The target is 5-carboxymethyl-2-hydroxymuconate isomerase from Bacteroidales.

Target sequence: MVPEVLLTIDIVPLDQTMDEKVLLELIAPCLNRLKALKGSFDRNTDIQPSVGQYAQEDGSEKLTARVVLLISVGMQRALHLQQVFEAYHALLSYELPACLVNAHSEILRFQ

Starting minibinder sequence: MSRKRRISYTATVEVDGERETGTIDRVVDMDSPRSRAQFAAIAELLDAVEANDGDITDEQAERMVEAGRNL

This is the structural model for those sequences.
Amino acid sequence: MVPEVLLTIDIVPLDQTMDEKVLLELIAPCLNRLKALKGSFDRNTDIQPSVGQYAQEDGSEKLTARVVLLISVGMQRALHLQQVFEAYHALLSYELPACLVNAHSEILRFQ
Amino acid sequence: MSRKRRISYTATVEVDGERETGTIDRVVDMDSPRSRAQFAAIAELLDAVEANDGDITDEQAERMVEAGRNL
Repeated sequence: MVPEVLLTIDIVPLDQTMDEKVLLELIAPCLNRLKALKGSFDRNTDIQPSVGQYAQEDGSEKLTARVVLLISVGMQRALHLQQVFEAYHALLSYELPACLVNAHSEILRFQ
Repeated sequence: MSRKRRISYTATVEVDGERETGTIDRVVDMDSPRSRAQFAAIAELLDAVEANDGDITDEQAERMVEAGRNL
């Protein structure tokens, strides 16, 4: 098995009455950038956004667009990718003032 | 838009069987001229990656990381 970088992004609109289709349209430009960036590292996995009610850390459920990516790269590039995703997360938070954006990444190693 | 946003990013990595978790947790003034310049730089770099069929160079990645650190 090869190392994989798992990236999870939760985009939570401040207006919880937002229509799911509107939320998807709102985030579409950011997803296009993420798809291009993912292609730089691994073309073998898809971006699969899902929208619904997701449990938050405080136990509440909120309308959220969740994006989960698995990117298969060597360890040398995996560390670089985590730093790039940090910058991407900051830009997302800036470009989506109507949303809260939560992100984390993990390098999954199978030995 | 005059707002401050908390940015908390968690990254976990395993090196030689040891797991290390790091968290970046900071408040960014999203509307300051400094922050706007860094966000513009990050956006320009990502647009360039998209225009180049998603092929990011090491120089582009380093510039993006540096811009994020200067927020």

All structures and effects on binding below are a model's predictions, presumably reasonable but not measured.

## Mutant 1: I24L, D53S

Built from the starting design, the I24L/D53S mutant is predicted to be the stronger binder. On binder strand 2, L24 rests against target E86 as isoleucine did, while loop residue 53 gives up a marginal contact with target R43. Elsewhere, binder R5 gains a hydrogen bond to the target's L96 backbone, and binder M64 meets target Y88. Neither edit can be credited alone. This mutant becomes the working design.

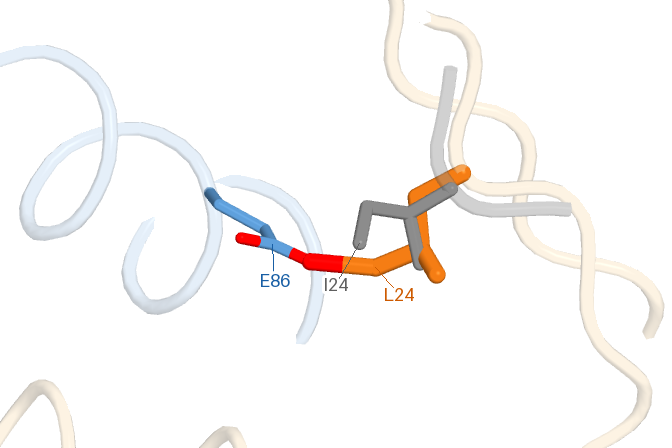
I24L beside target E86, with the old side chain in gray, the new one in orange and the target in blue. Each close-up shows one of several predicted models, with close polar atoms joined by dashes; the text follows the consensus of the predictions, so the two can differ.

## Mutant 2: I7L, S8T, Q38N

Engineered into the working design, I7L, S8T and Q38N tighten predicted binding. On binder strand 1, L7 keeps target A90 but leaves S93, and T8 still only grazes target H89 and A103. Binder position 38 stays off the interface. Binder T10 now hydrogen-bonds to target H104 instead of simply lying against it, which may help secure the strand. All three edits are carried forward.

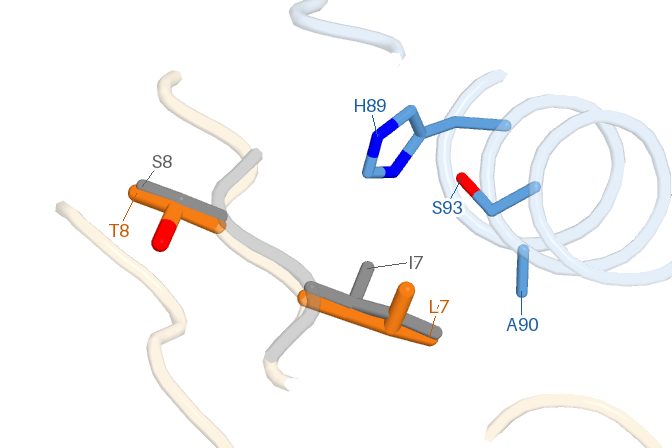
I7L and S8T with target H89, A90 and S93.

## Mutant 3: A11H, V49F

For modelled binding, A11H with V49F is detrimental. Binder H11 makes only the faint contacts that alanine did. On helix 1, binder position 49 shifts from target A36 to L37. Both side chains grow, so crowding is possible, but the contacts give no clear cause. The edits are dropped.

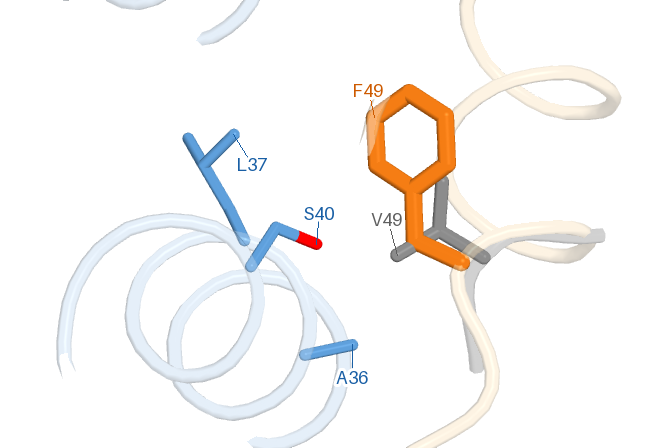
V49F with target A36, L37 and S40.

## Mutant 4: R5V, T12H, V65L

If R5V, T12H and V65L are introduced, the prediction is a large impairment. Valine cannot replace the hydrogen bonds from binder R5 to the target backbone at S93, L96 and C99. Binder H12 retains its strand pairing but loses the hydrogen bond to target H104. On helix 2, binder L65 keeps target Q83 and loses V84. Any of these losses could contribute, and the working design stands.

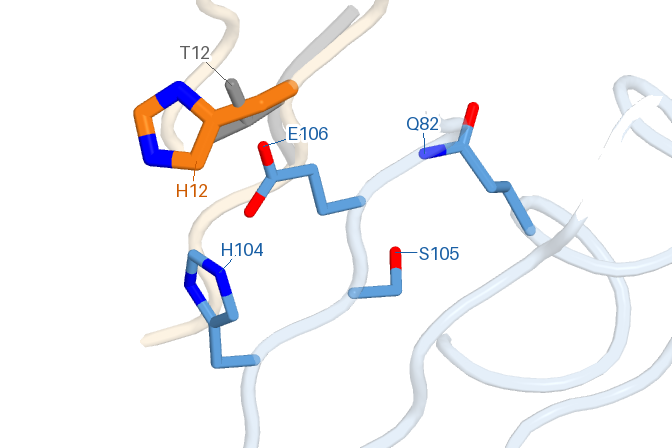
T12H with target Q82, H104, S105 and E106.

## Mutant 5: R19I, I42M, D47R

Carrying R19I, I42M and D47R, the binder is expected to bind about as before. Its salt bridges from R19 to target E106 and from D47 to target R33 disappear, as do the bonds from its R5 to target S93 and L96. Binder M42 reaches target A87 as well as L91. Either the lost contacts matter little or new ones offset them. The edits are not kept.

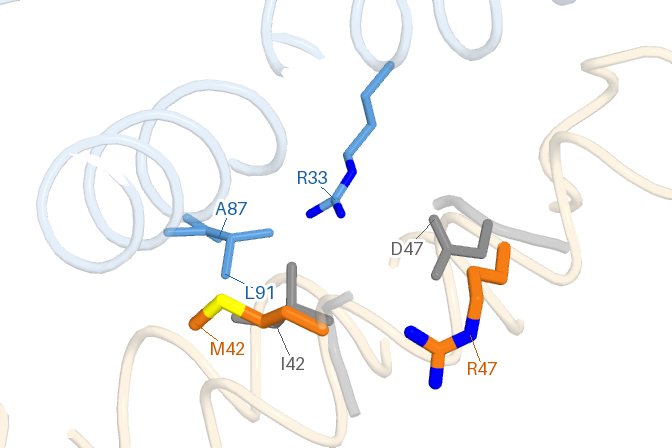
I42M and D47R with target R33, A87 and L91.

## Mutant 6: R3E, F39P

When introduced into the working design, R3E and F39P severely impair predicted binding, and no reliable complex emerges. Binder R3 is peripheral, whereas F39 sits against target A90, L91 and Y94. Proline removes that aromatic packing and tends to break helices, making it the likelier cause, though it is not tested alone. Both edits are discarded.

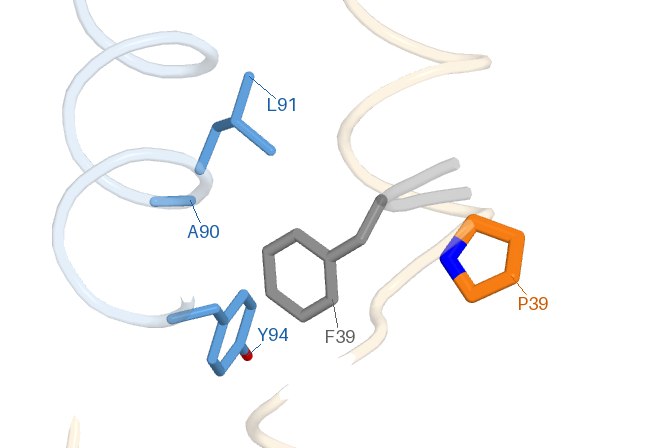
F39P with target A90, L91 and Y94.

## Mutant 7: R5H, Y9E, M64F

The R5H/Y9E/M64F mutant is predicted to be a far weaker binder, with no dependable placement on the target. In the working design, Y9 lies against target F85, E86, H89 and A103 and hydrogen-bonds to S105 and the Q82 backbone. Glutamate would remove the ring and bring a like charge near target E86. The binder's R5 hydrogen bonds and its M64 contact with target V84 are also at stake. No edit is retained.

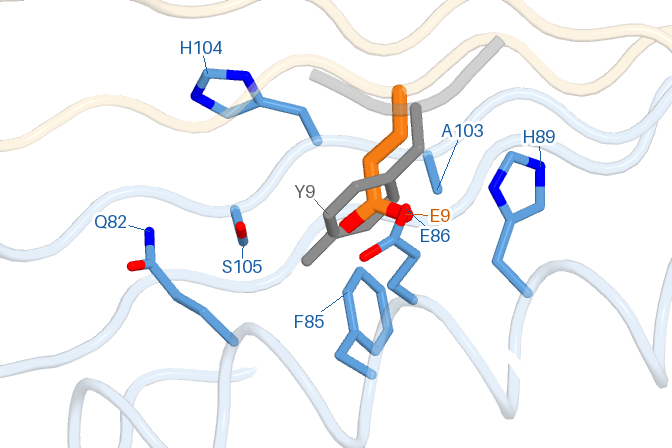
Y9E with target Q82, F85, E86, H89, A103, H104 and S105.

## Mutant 8: E18R, S35A

Together, E18R and S35A roughly preserve computed binding. Neither binder position, on strand 2 and helix 1 respectively, has a lasting target contact before or after, which probably explains why even a charge reversal is tolerated. The working design is unchanged.

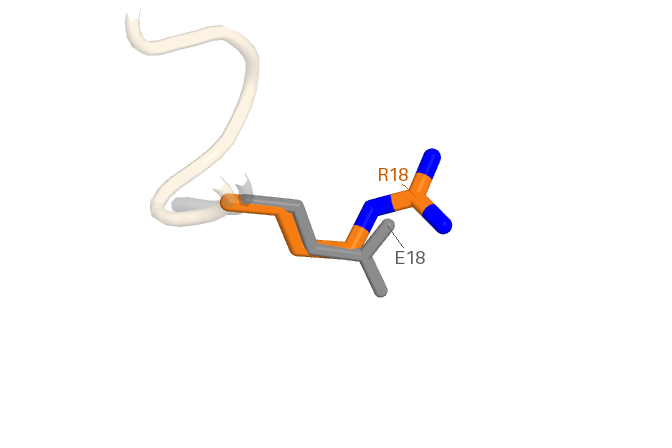
E18R, with no target residue near enough to be drawn.

## Mutant 9: E14R, D47L, E50Q

For predicted binding, the combination of E14R, D47L and E50Q is highly detrimental, leaving the binder's position uncertain. Beforehand, binder E14 skims target I107 and R109, binder D47 pairs with target R33, and binder E50 rests on target A36. Mutant 5 tolerates losing that salt bridge, so repulsion between the new R14 and target R109, or the loss of several acidic groups at once, may matter more. The edits are dropped.

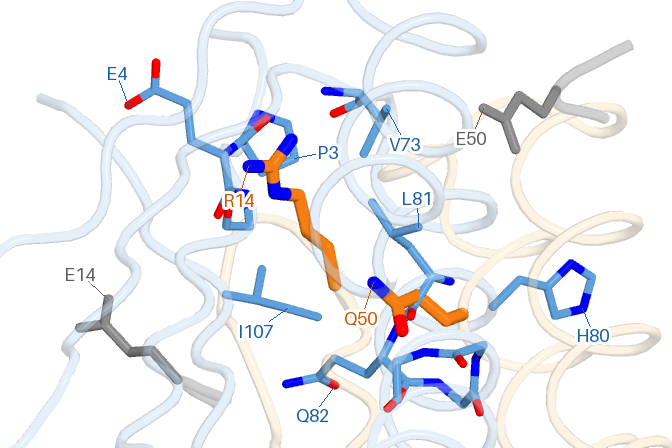
E50Q and E14R laid onto the earlier design's pose, with target residues including E4, H80, Q82, V84 and I107.

## Mutant 10: R5H, A43Y, E50Q

With R5H, A43Y and E50Q, the computed verdict is a large impairment. The shorter binder H5 still bonds to the target backbone at S93 and touches P97, but loses its bonds to L96 and C99. Binder Y43 keeps target L91 and adds a hydrogen bond to E95, while binder Q50 stays on target A36. The binder also loses its salt bridge to target R33 and the bond from I56 to target S40. The new contacts apparently do not compensate, and the working design stands.

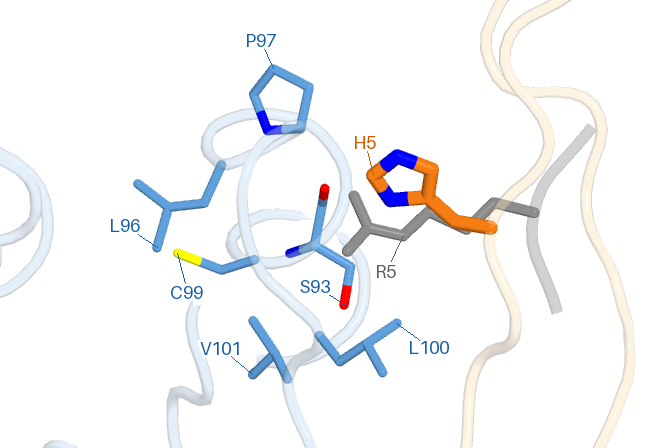
R5H with target S93, L96, P97, C99, L100 and V101.

## Mutant 11: R5Q, Y9R, T12L

Bearing R5Q, Y9R and T12L, the binder is expected to bind far less readily. Its Q5 bonds only to target S93, and its R9 keeps only target E86 of the tyrosine's partners. Binder L12 loses the backbone pairing with target S105 and I107. Strand 1 appears to disengage along its length, and the edits are discarded.

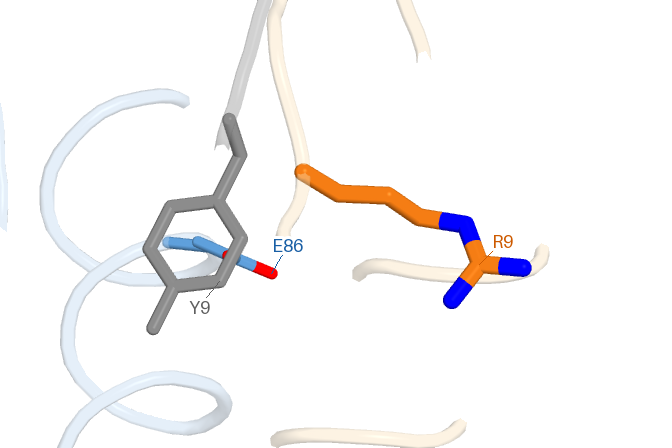
Y9R beside target E86, with the old binder laid onto the new pose.

## Mutant 12: A11H, M30Y, M64L

Introduced together, A11H, M30Y and M64L greatly impair modelled binding. Binder Y30 adds contact with target S93 and a hydrogen bond to the Y94 backbone. Binder L64 stays on target V84, although neighboring V65 loses it. Binder H11 again makes little contact. These changes do not readily explain so large a drop, though A11H is shared with mutant 3. No edit is kept.

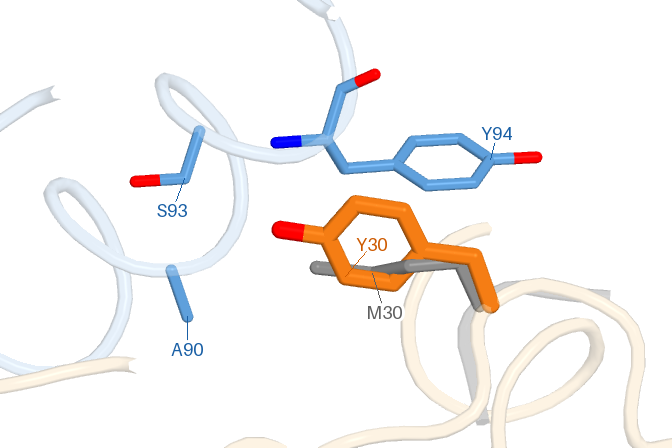
M30Y with target A90, S93 and Y94.

## Mutant 13: R5G, Y9V

The R5G/Y9V mutant is predicted to be much the weaker binder and cannot be placed reliably. Glycine has no side chain to reach the target backbone, and valine lacks tyrosine's broad ring and hydroxyl. Strand 1 probably loses both anchors, though their shares cannot be separated. The working design is unchanged.

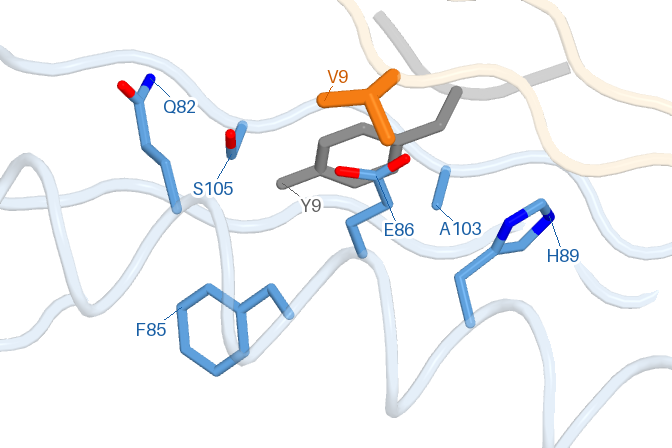
Y9V laid onto the earlier design's pose, with target Q82, F85, E86, H89, A103 and S105.

## Mutant 14: R36Q, V65L, L71I

Engineered into the working design, R36Q, V65L and L71I sharply loosen predicted binding. Binder Q36 settles against target Y94, and binder I71 remains marginal. Binder L65 loses target V84 and only brushes Q83, while the binder loop at G54 and I56 loses hydrogen bonds to target S40. As in mutant 4, leucine may fit poorly in valine's place and disturb that loop. The edits are dropped.

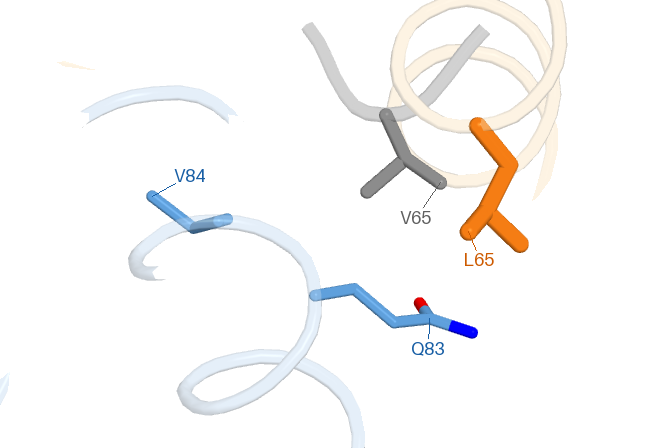
V65L with target Q83 and V84.

## Mutant 15: R5E, R26E, V65L

For computed binding, R5E with R26E and V65L is strongly detrimental. Binder E5 cannot donate hydrogen bonds to the target's backbone carbonyls, and binder E26 forfeits a salt bridge with target E86. Binder L65 again loses target V84, and the loop's bonds to target S40 suffer again. All three are plausible causes, and none is retained.

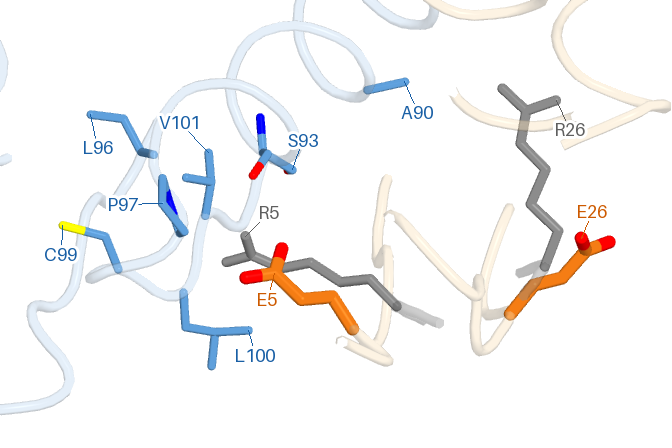
R5E and R26E with target residues including A90, S93, L96, P97 and C99.

## Mutant 16: R36K, A41E, I56L

If R36K, A41E and I56L are introduced, the prediction is an improvement. Binder L56 keeps its backbone hydrogen bond to target S40 but moves its side chain from target S40 and F41 to L37 and V84, bridging nonpolar residues on separate helices. Binder K36 and E41 make little or no contact, like their predecessors. I56L is thus the likeliest contributor, although it is not isolated. All three edits enter the working design.

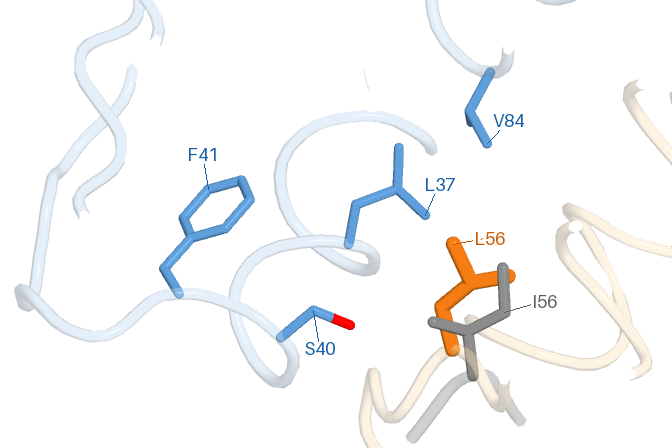
I56L with target L37, S40, F41 and V84.

## Mutant 17: T8I, V15I, L71F

With T8I, V15I and L71F, the binder is expected to bind much as before. Its I8 remains at the fringe of target H89 and A103, its I15 loses a faint contact with target R109, and its F71 leans on target A90. These peripheral changes seem to count for little and are not carried forward.

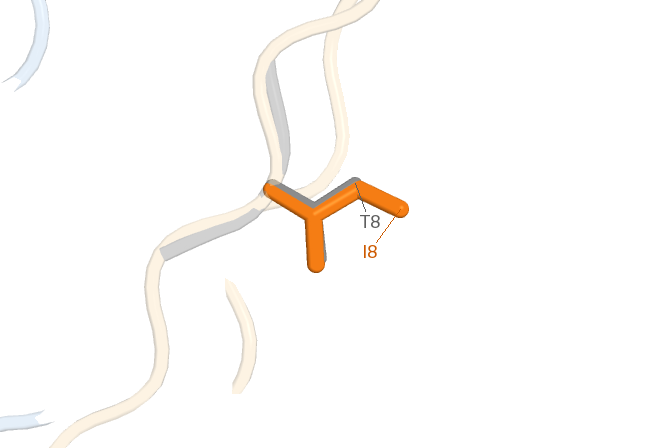
T8I, with no target residue near enough to be drawn.

## Final design

The best design is mutant 16, which carries I7L, S8T, I24L, R36K, Q38N, A41E, D53S and I56L. It is predicted to bind far better than the starting design, with a confidently modelled interface.

Final sequence: MSRKRRLTYTATVEVDGERETGTLDRVVDMDSPRSKANFAEIAELLDAVEANSGDLTDEQAERMVEAGRNL

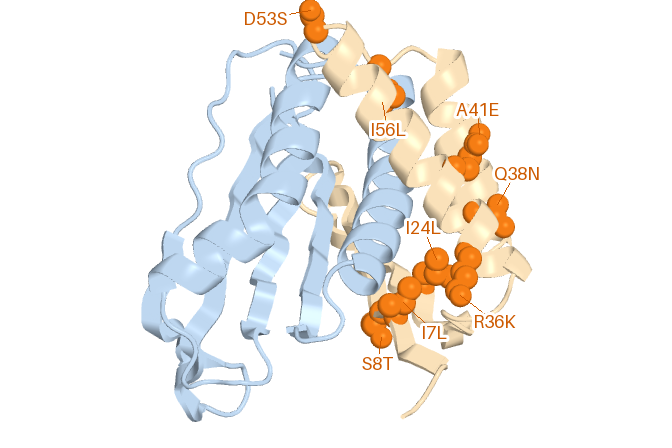
The final complex, with the target in pale blue, the binder in pale orange and side chains that differ from the start as orange spheres.

## What the target wants from a binder

The predictions favor a binder strand whose T10, T12 and E14 pair through the backbone with target S105 and I107. That strand appears to need a long hydrogen-bond donor, R5, for the target backbone at S93, L96 and C99, and a hydroxyl-bearing aromatic, Y9, for the site around target F85, H89 and S105. Every mutant replacing either is predicted to bind far more weakly, although no edit is tested alone.

Along the target's helices, the predictions favor nonpolar side chains of suitable shape: aromatic F39 against target A90, L91 and Y94, compact V65 against target Q83 and V84, and L56 between target L37 and V84, its backbone bonded to target S40. Binder I42, A43 and L46 extend this surface. The salt bridges from binder R19 and D47 look replaceable, and outlying binder positions such as 18 and 35 tolerate change.

The predictions disfavor replacing binder R5 or Y9, placing proline in helix 1, and combinations containing V65L, A11H or a bulkier residue at position 12. They also suggest caution over removing the binder's E14, D47 and E50 together, or setting like charges near target E86 and R109.